# Side-chain swaps in a minibinder against Taw2

An arginine stood out from a helix near the amino terminus of the target, paired in the starting model with acidic side chains from neighboring helices of a 65-residue minibinder. The target was Taw2, a tRNA wyosine derivatives biosynthesis protein from Euryarchaeota. Nothing was measured; all structures and outcomes here were computed predictions.

Target sequence: MAHKFNPKDMQRLDSPERRKILPPEETLNMIGVTNNDIFIDIGCGIGYFSIPASKSVGIKGKVYALDTSSEMIQELERRISENKITNIETIISDPYDFKLNSDIGTFAFMANVLHEIDEKEIFLKETYRVLKKEGTLCIIEWQKKETERGPPLEERLSNDEIKELLKITDFKLNSIYPIGEFFIAYLSKKI

Starting binder: MEEKYERLERELREALERGKISREEFEELRADAKSAFKKYKSGLISYDEVEWILEDIFDYLEKLQ

Co-folded model of the target and the binder:
Amino acid sequence: MAHKFNPKDMQRLDSPERRKILPPEETLNMIGVTNNDIFIDIGCGIGYFSIPASKSVGIKGKVYALDTSSEMIQELERRISENKITNIETIISDPYDFKLNSDIGTFAFMANVLHEIDEKEIFLKETYRVLKKEGTLCIIEWQKKETERGPPLEERLSNDEIKELLKITDFKLNSIYPIGEFFIAYLSKKI
Amino acid sequence: MEEKYERLERELREALERGKISREEFEELRADAKSAFKKYKSGLISYDEVEWILEDIFDYLEKLQ
Repeated sequence: MAHKFNPKDMQRLDSPERRKILPPEETLNMIGVTNNDIFIDIGCGIGYFSIPASKSVGIKGKVYALDTSSEMIQELERRISENKITNIETIISDPYDFKLNSDIGTFAFMANVLHEIDEKEIFLKETYRVLKKEGTLCIIEWQKKETERGPPLEERLSNDEIKELLKITDFKLNSIYPIGEFFIAYLSKKI
Repeated sequence: MEEKYERLERELREALERGKISREEFEELRADAKSAFKKYKSGLISYDEVEWILEDIFDYLEKLQ
């Protein structure tokens, strides 16, 4: 069965306006992604963060780009080939099984994903499993306030909800700070 | 999301009626928006993803003012 892939819509997922309000290179630098990281992009989409992250981690680092959508992974693979990138591995994952070995990553990352997850505790336990001890987890989510964009306010996560989720899944929250007008980054470590 | 999609269809039609976009451009942008909305309704893309797509089209229309 063929869904007609609309290449213009896929390109719109990496738009000039998105890069203005959620700049991927600057964001990755701010959250501390660096050379030799093993970066796990959970809900990678077309690679908005994975592709810049492949540069941030350098040739000795690696990106695991995870998405449940085979269509998103196909587009990411096209973009990887087009850019001749050698250090991204794509995985069509299940929602609660990342299909990665335990203790493999140094940096796990999810942007605008957690608010859509039904079983958030199970999801974060799987995130915990794939991170090395002392590995970093960064969650980026919409601020829970009225904004001109983003999911309905009632579907957004509060600071308290994210803090509690991190606590019960054995992540130590180290930093919270805004990213532009719309987003918050939560940086934590695997205990 | 239904409301956002319906608003975009109205703004595309208004842009066409005011001569800000051609008939060809109107049909292309409308088809792009409709395709994205259908994928969202089918569960093939998330709320955030369809919103990024529709907002890019809104931004384009805003620049034409």

That arginine, target Arg12, was met by Asp32 of binder helix 2 and Asp56 of helix 3. Each round applied a pair of swaps to the working design, the best binder up to that point.

## Round 1: p.Ala36Arg and p.Glu49Lys

The p.Ala36Arg, p.Glu49Lys mutant was expected to bind far less avidly than the working design. Ala36 in helix 2 had grazed target Asp9, and Glu49 in helix 3 had rested on target Leu13 near Asp67. Although cations might have complemented those acids, no reliable pose emerged.

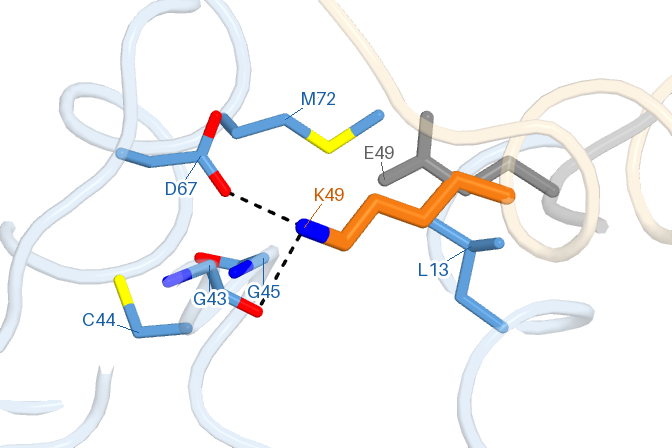
The p.Glu49Lys swap near target Leu13, Asp67 and Met72, with the old side chain gray, the new one orange and target residues blue. Throughout, dashed lines are the polar contacts of just the one model drawn; the text follows the consensus of the predictions, so the two can differ.

## Round 2: p.Lys39Trp and p.Ser46Asn

Together, p.Lys39Trp and p.Ser46Asn seemed to diminish predicted affinity sharply. Lys39 in helix 2 had formed a salt bridge with target Glu71, and loop residue Ser46 had brushed target Glu116. An indole cannot replace that charge, which may be why the binder found no convincing placement.

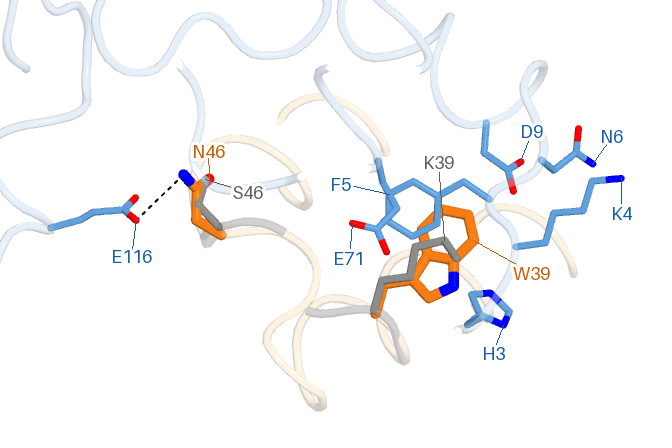
The p.Lys39Trp and p.Ser46Asn swaps with target Asp9, Glu71 and Glu116.

## Round 3: p.Asp32Ser and p.Glu51His

After p.Asp32Ser and p.Glu51His, the binder was predicted to bind more loosely. Ser32 hydrogen-bonded to target Asp9 but gave up Asn6 and the Arg12 salt bridge. In helix 3, His51 lay against target Trp142 and Arg149 without the glutamate's hydrogen bond to the Gly150 backbone. Binder Asp48 also changed partners, so the cost could not be localized.

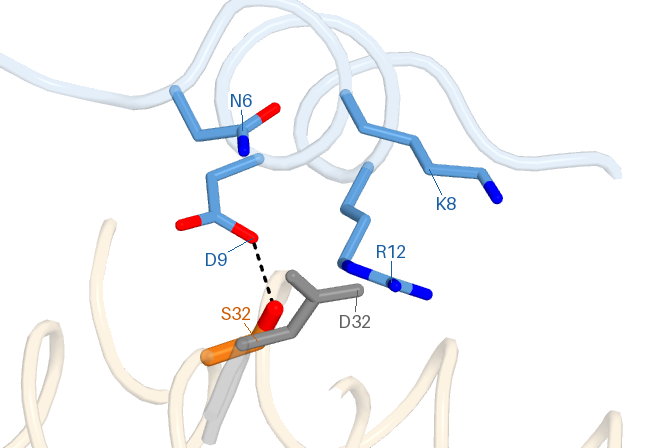
The p.Asp32Ser swap with target Asn6, Asp9 and Arg12.

## Round 4: p.Asp32Trp and p.Ser46Thr

The p.Asp32Trp, p.Ser46Thr form performed far worse than the working design in modelled binding, and its position was uncertain. The loop swap was conservative, so the likelier cause was a bulky ring replacing the carboxylate beside target Arg12.

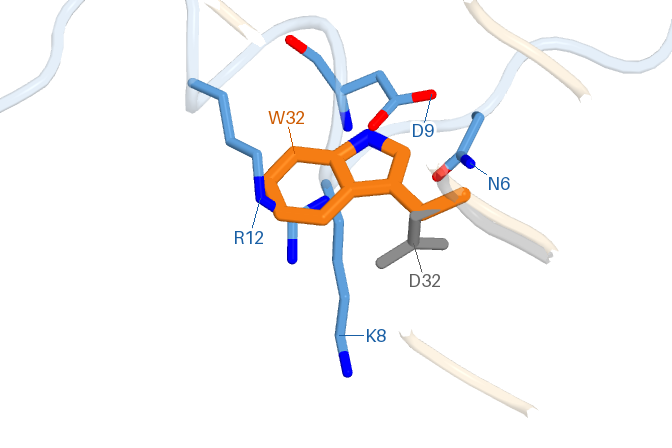
The p.Asp32Trp swap laid onto the earlier pose, with target Lys8, Asp9 and Arg12.

## Round 5: p.Glu51Ser and p.Trp52Asp

For the binder carrying p.Glu51Ser and p.Trp52Asp, computed association was strongly disfavored, with no dependable complex. Trp52 in helix 3 had covered target Arg18, Ile21 and Phe183. A small acid presumably suited that largely nonpolar patch poorly, and serine may have fallen short of target Gly150.

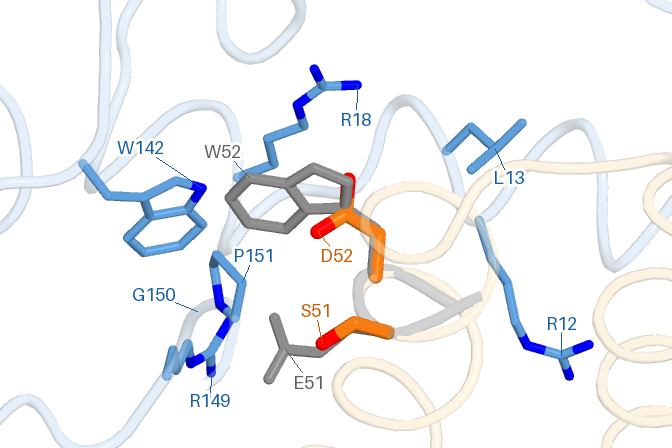
The p.Trp52Asp and p.Glu51Ser swaps laid onto the earlier pose, with target Arg18, Arg149 and Gly150.

## Round 6: p.Glu49Arg and p.Glu51Val

The call for p.Glu49Arg and p.Glu51Val was that predicted binding fell steeply. No trustworthy pose was available to explain it. Position 49 had again received a long cation, however, and valine could not reproduce the hydrogen bond to target Gly150.

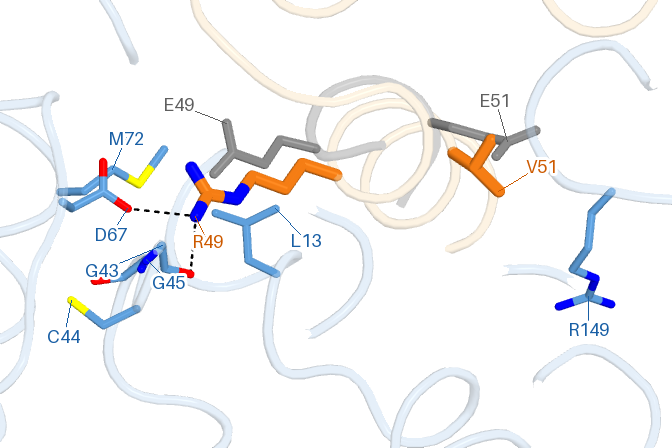
The p.Glu49Arg and p.Glu51Val swaps with target Leu13, Asp67 and Arg149.

## Round 7: p.Ser35Arg and p.Trp52Gln

The p.Ser35Arg, p.Trp52Gln mutant was expected to bind much less avidly than the working design, and it had no settled orientation. Ser35 in helix 2 had skimmed target Asn6 and Asp9. Arginine may have crowded that spot, while glutamine offered target Ile21 and Phe183 little of the indole's nonpolar surface.

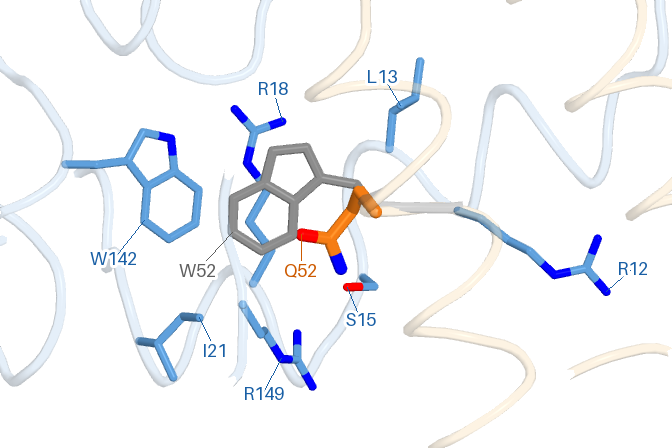
The p.Trp52Gln swap laid onto the earlier pose, with target Leu13, Arg18 and Ile21.

## Round 8: p.Glu51Gln and p.Asp56Leu

Combining p.Glu51Gln and p.Asp56Leu seemed to diminish modelled affinity greatly, leaving the docking unresolved. Asp56 had touched target Ser15 and paired with Arg12, while Glu51 had lain along target Arg149. Removing both charges plausibly spoiled the match to these arginines.

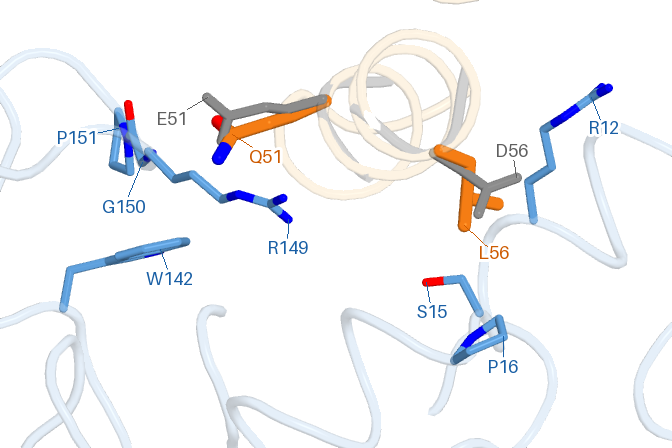
The p.Asp56Leu and p.Glu51Gln swaps laid onto the earlier pose, with target Arg12, Ser15 and Arg149.

## Round 9: p.Leu44Met and p.Glu51Thr

After p.Leu44Met and p.Glu51Thr, binding was predicted to be looser. In the binder's loop, Leu44 had scarcely reached target His3 and Ser69, whereas Met44 made a backbone hydrogen bond with Ser69. Thr51, however, lost target Arg149 and only grazed Gly150, which perhaps outweighed that gain. The starting sequence remained the working design.

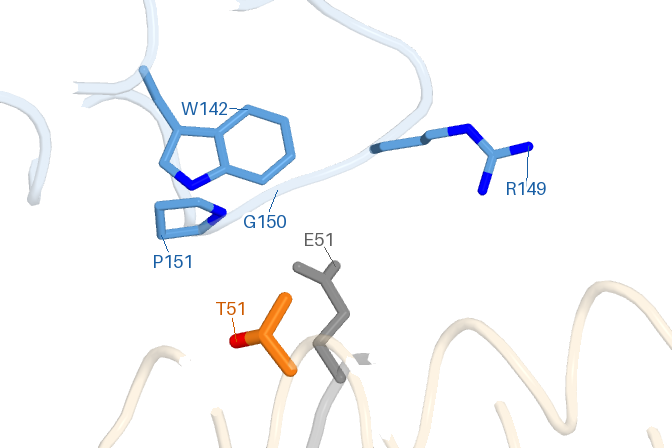
The p.Glu51Thr swap with target Arg149 and Gly150.

## Round 10: p.Leu44Arg and p.Glu49Asp

The p.Leu44Arg, p.Glu49Asp form performed better than the working design in computed binding. Arg44 formed a salt bridge with target Glu71. Asp49 kept target Leu13, added Met72 and no longer lay close to Asp67, suggesting that the shorter acid eased repulsion. Either swap could have helped, and both were carried forward.

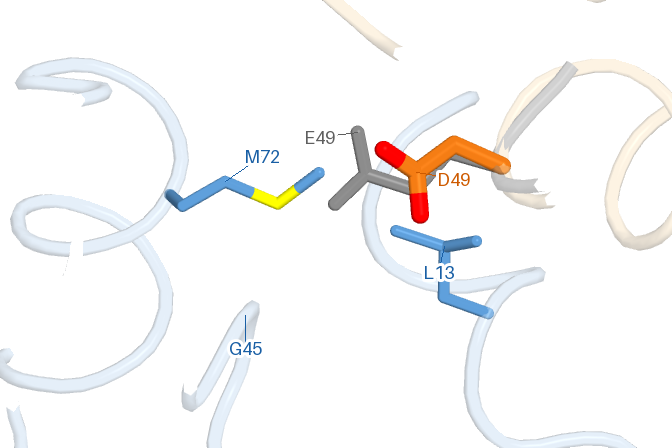
The p.Glu49Asp swap with target Leu13, Gly45 and Met72.

## Round 11: p.Lys38Glu and p.Asp59Tyr

With p.Lys38Glu and p.Asp59Tyr, predicted association was favored over the working design. Position 38 in helix 2 had no lasting target contact in either form. In helix 3, Asp59 had paired with target Arg149 but sat near the like charge of Glu17; Tyr59 instead rested on target Pro16 and Glu17. A neutral ring may have suited that surface better. Both swaps were kept, although the bridge from Arg44 to target Glu71 disappeared.

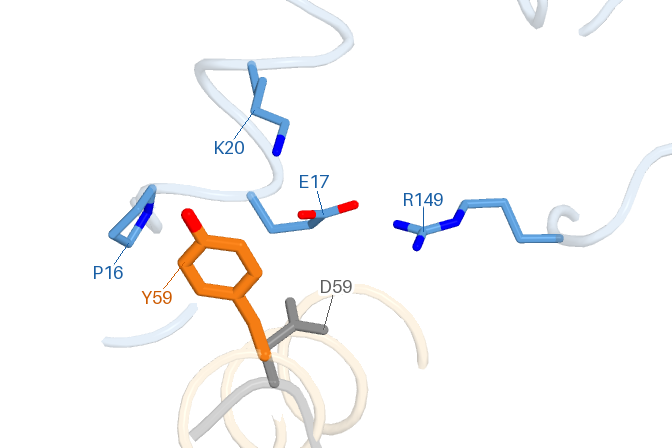
The p.Asp59Tyr swap with target Pro16, Glu17 and Arg149.

## Round 12: p.Ala36Val and p.Ile45Tyr

For p.Ala36Val and p.Ile45Tyr, the prediction was that binding went far down. Ala36 had by now acquired a backbone hydrogen bond with target Asp9, which Val36 lost. In the loop, Ile45 had leaned on target Met10, whereas Tyr45 engaged target Asp9, Glu71 and Met72. The binder shifted, as though the added bulk did not fit.

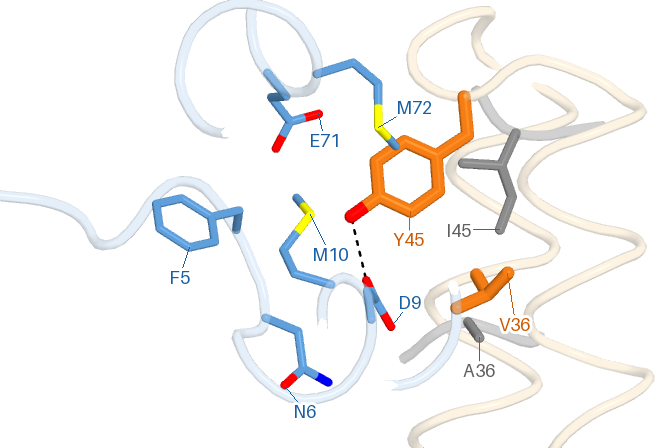
The p.Ile45Tyr and p.Ala36Val swaps with target Asp9, Met10, Glu71 and Met72.

## Round 13: p.Ser35His and p.Tyr47Ser

The p.Ser35His, p.Tyr47Ser mutant was expected to bind far less avidly than the working design. Ser35 had come to touch target Pro7 and hydrogen-bond to Asp9; histidine did neither. Tyr47 in helix 3 had lain across target Gly150, Pro151 and Pro152, a typical seat for an aromatic ring. Ser47 made only a backbone hydrogen bond with target Glu116, and the binder moved.

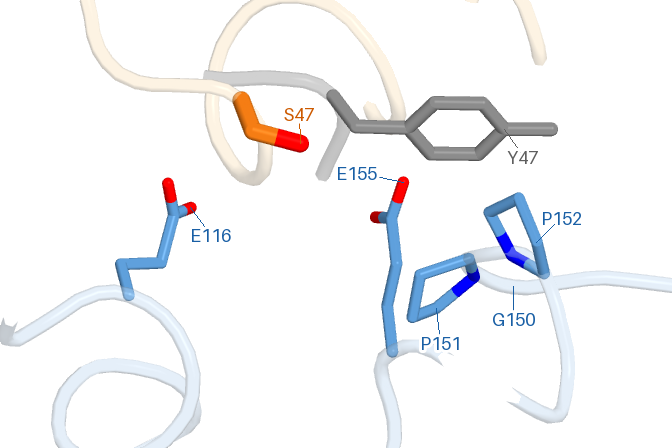
The p.Tyr47Ser swap with target Glu116, Pro151 and Pro152.

## Round 14: p.Asp49Val and p.Ile53Ala

Jointly, p.Asp49Val and p.Ile53Ala seemed to diminish computed affinity severely, and no credible pose remained. Ile53 in helix 3 had nestled against target Asp9, Arg12 and Leu13. Alanine probably left a cavity, though losing the binder's acid beside Leu13 may also have mattered.

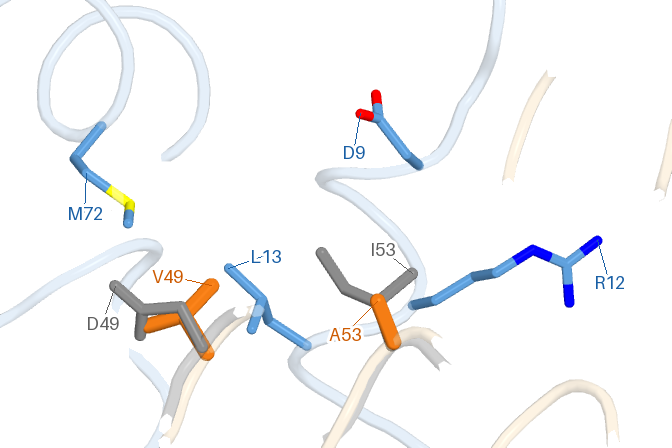
The p.Ile53Ala and p.Asp49Val swaps laid onto the earlier pose, with target Asp9, Arg12 and Leu13.

## Round 15: p.Ser35Val and p.Asp56Ser

After p.Ser35Val and p.Asp56Ser, the binder was predicted to hold much more loosely. Val35 touched target Asn6 but had no hydroxyl for Asp9. Ser56 still met target Arg12, without the salt bridge. Packing alone apparently could not replace these polar pairings.

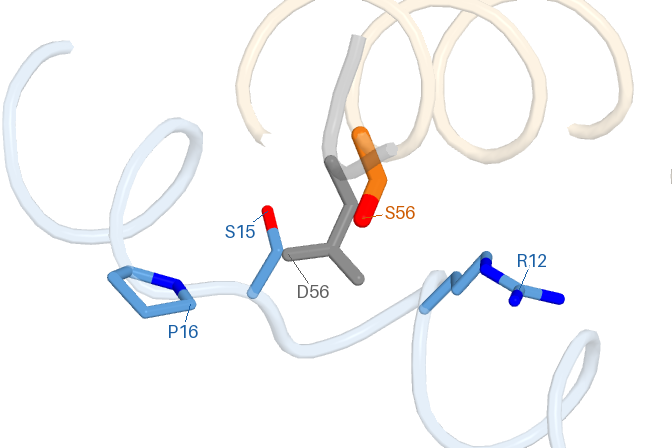
The p.Asp56Ser swap with target Arg12, Ser15 and Pro16.

## Round 16: p.Asp48Thr and p.Ile57Val

The p.Asp48Thr, p.Ile57Val form performed better than the working design in predicted binding. In helix 3, Asp48 had hydrogen-bonded to target Trp142 while lying near the acidic Glu116. Thr48 kept that bond, shed the charge and added packing against target Asn112, a plausible source of the gain. Val57, farther along the helix, touched target Arg12 as isoleucine had. Both swaps were retained.

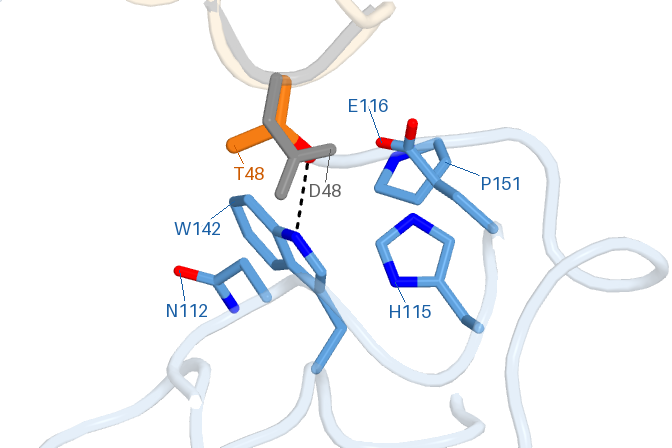
The p.Asp48Thr swap with target Asn112, Glu116 and Trp142.

## Round 17: p.Glu27Ala and p.Asp32Glu

For the binder carrying p.Glu27Ala and p.Asp32Glu, modelled association was heavily disfavored relative to the working design. Ala27 in helix 2 lost the glutamate's contact with target Phe5. Glu32 preserved the salt bridge to target Arg12 but not the hydrogen bond that Asp32 had gained to the target's Lys8 backbone, suggesting that length mattered as well as charge.

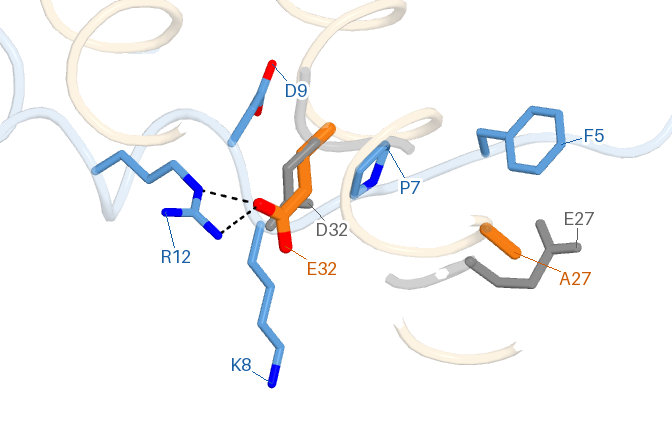
The p.Asp32Glu and p.Glu27Ala swaps with target Phe5, Lys8 and Arg12.

## The final design and the site's preferences

The best design came from round 16 and carried p.Lys38Glu, p.Leu44Arg, p.Asp48Thr, p.Glu49Asp, p.Ile57Val and p.Asp59Tyr. It was predicted to bind far better than the starting binder, through a confidently modelled interface.

Final binder: MEEKYERLERELREALERGKISREEFEELRADAKSAFEKYKSGRISYTDVEWILEDVFYYLEKLQ

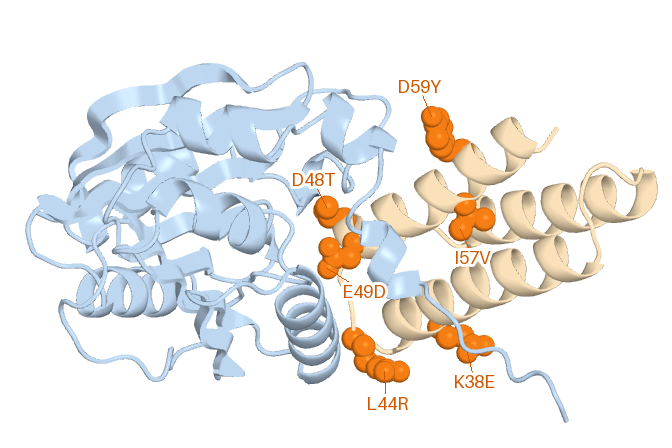
The final complex, with the target pale blue, the binder pale orange and side chains that differ from the start as orange spheres.

Because swaps came in pairs, preferences at single positions remained inferences. The predictions favored aspartates at binder positions 32 and 56 around target Arg12, beside a nonpolar core of binder Trp52 and Ile53. They also favored Tyr47 and Glu51 against the target's Arg149 to Pro152 loop, small Ser35 and Ala36 beside target Asp9, Lys39 toward target Glu71, and Ile45 on target Met10.

Near the target's acids Glu116, Glu17 and Asp67, the predictions preferred neutral or shorter side chains: binder Thr48, Tyr59 and Asp49, respectively. They disfavored designs that put long cations at position 49, added bulk near target Asp9, trimmed the nonpolar core or removed the acids at positions 32, 51 and 56.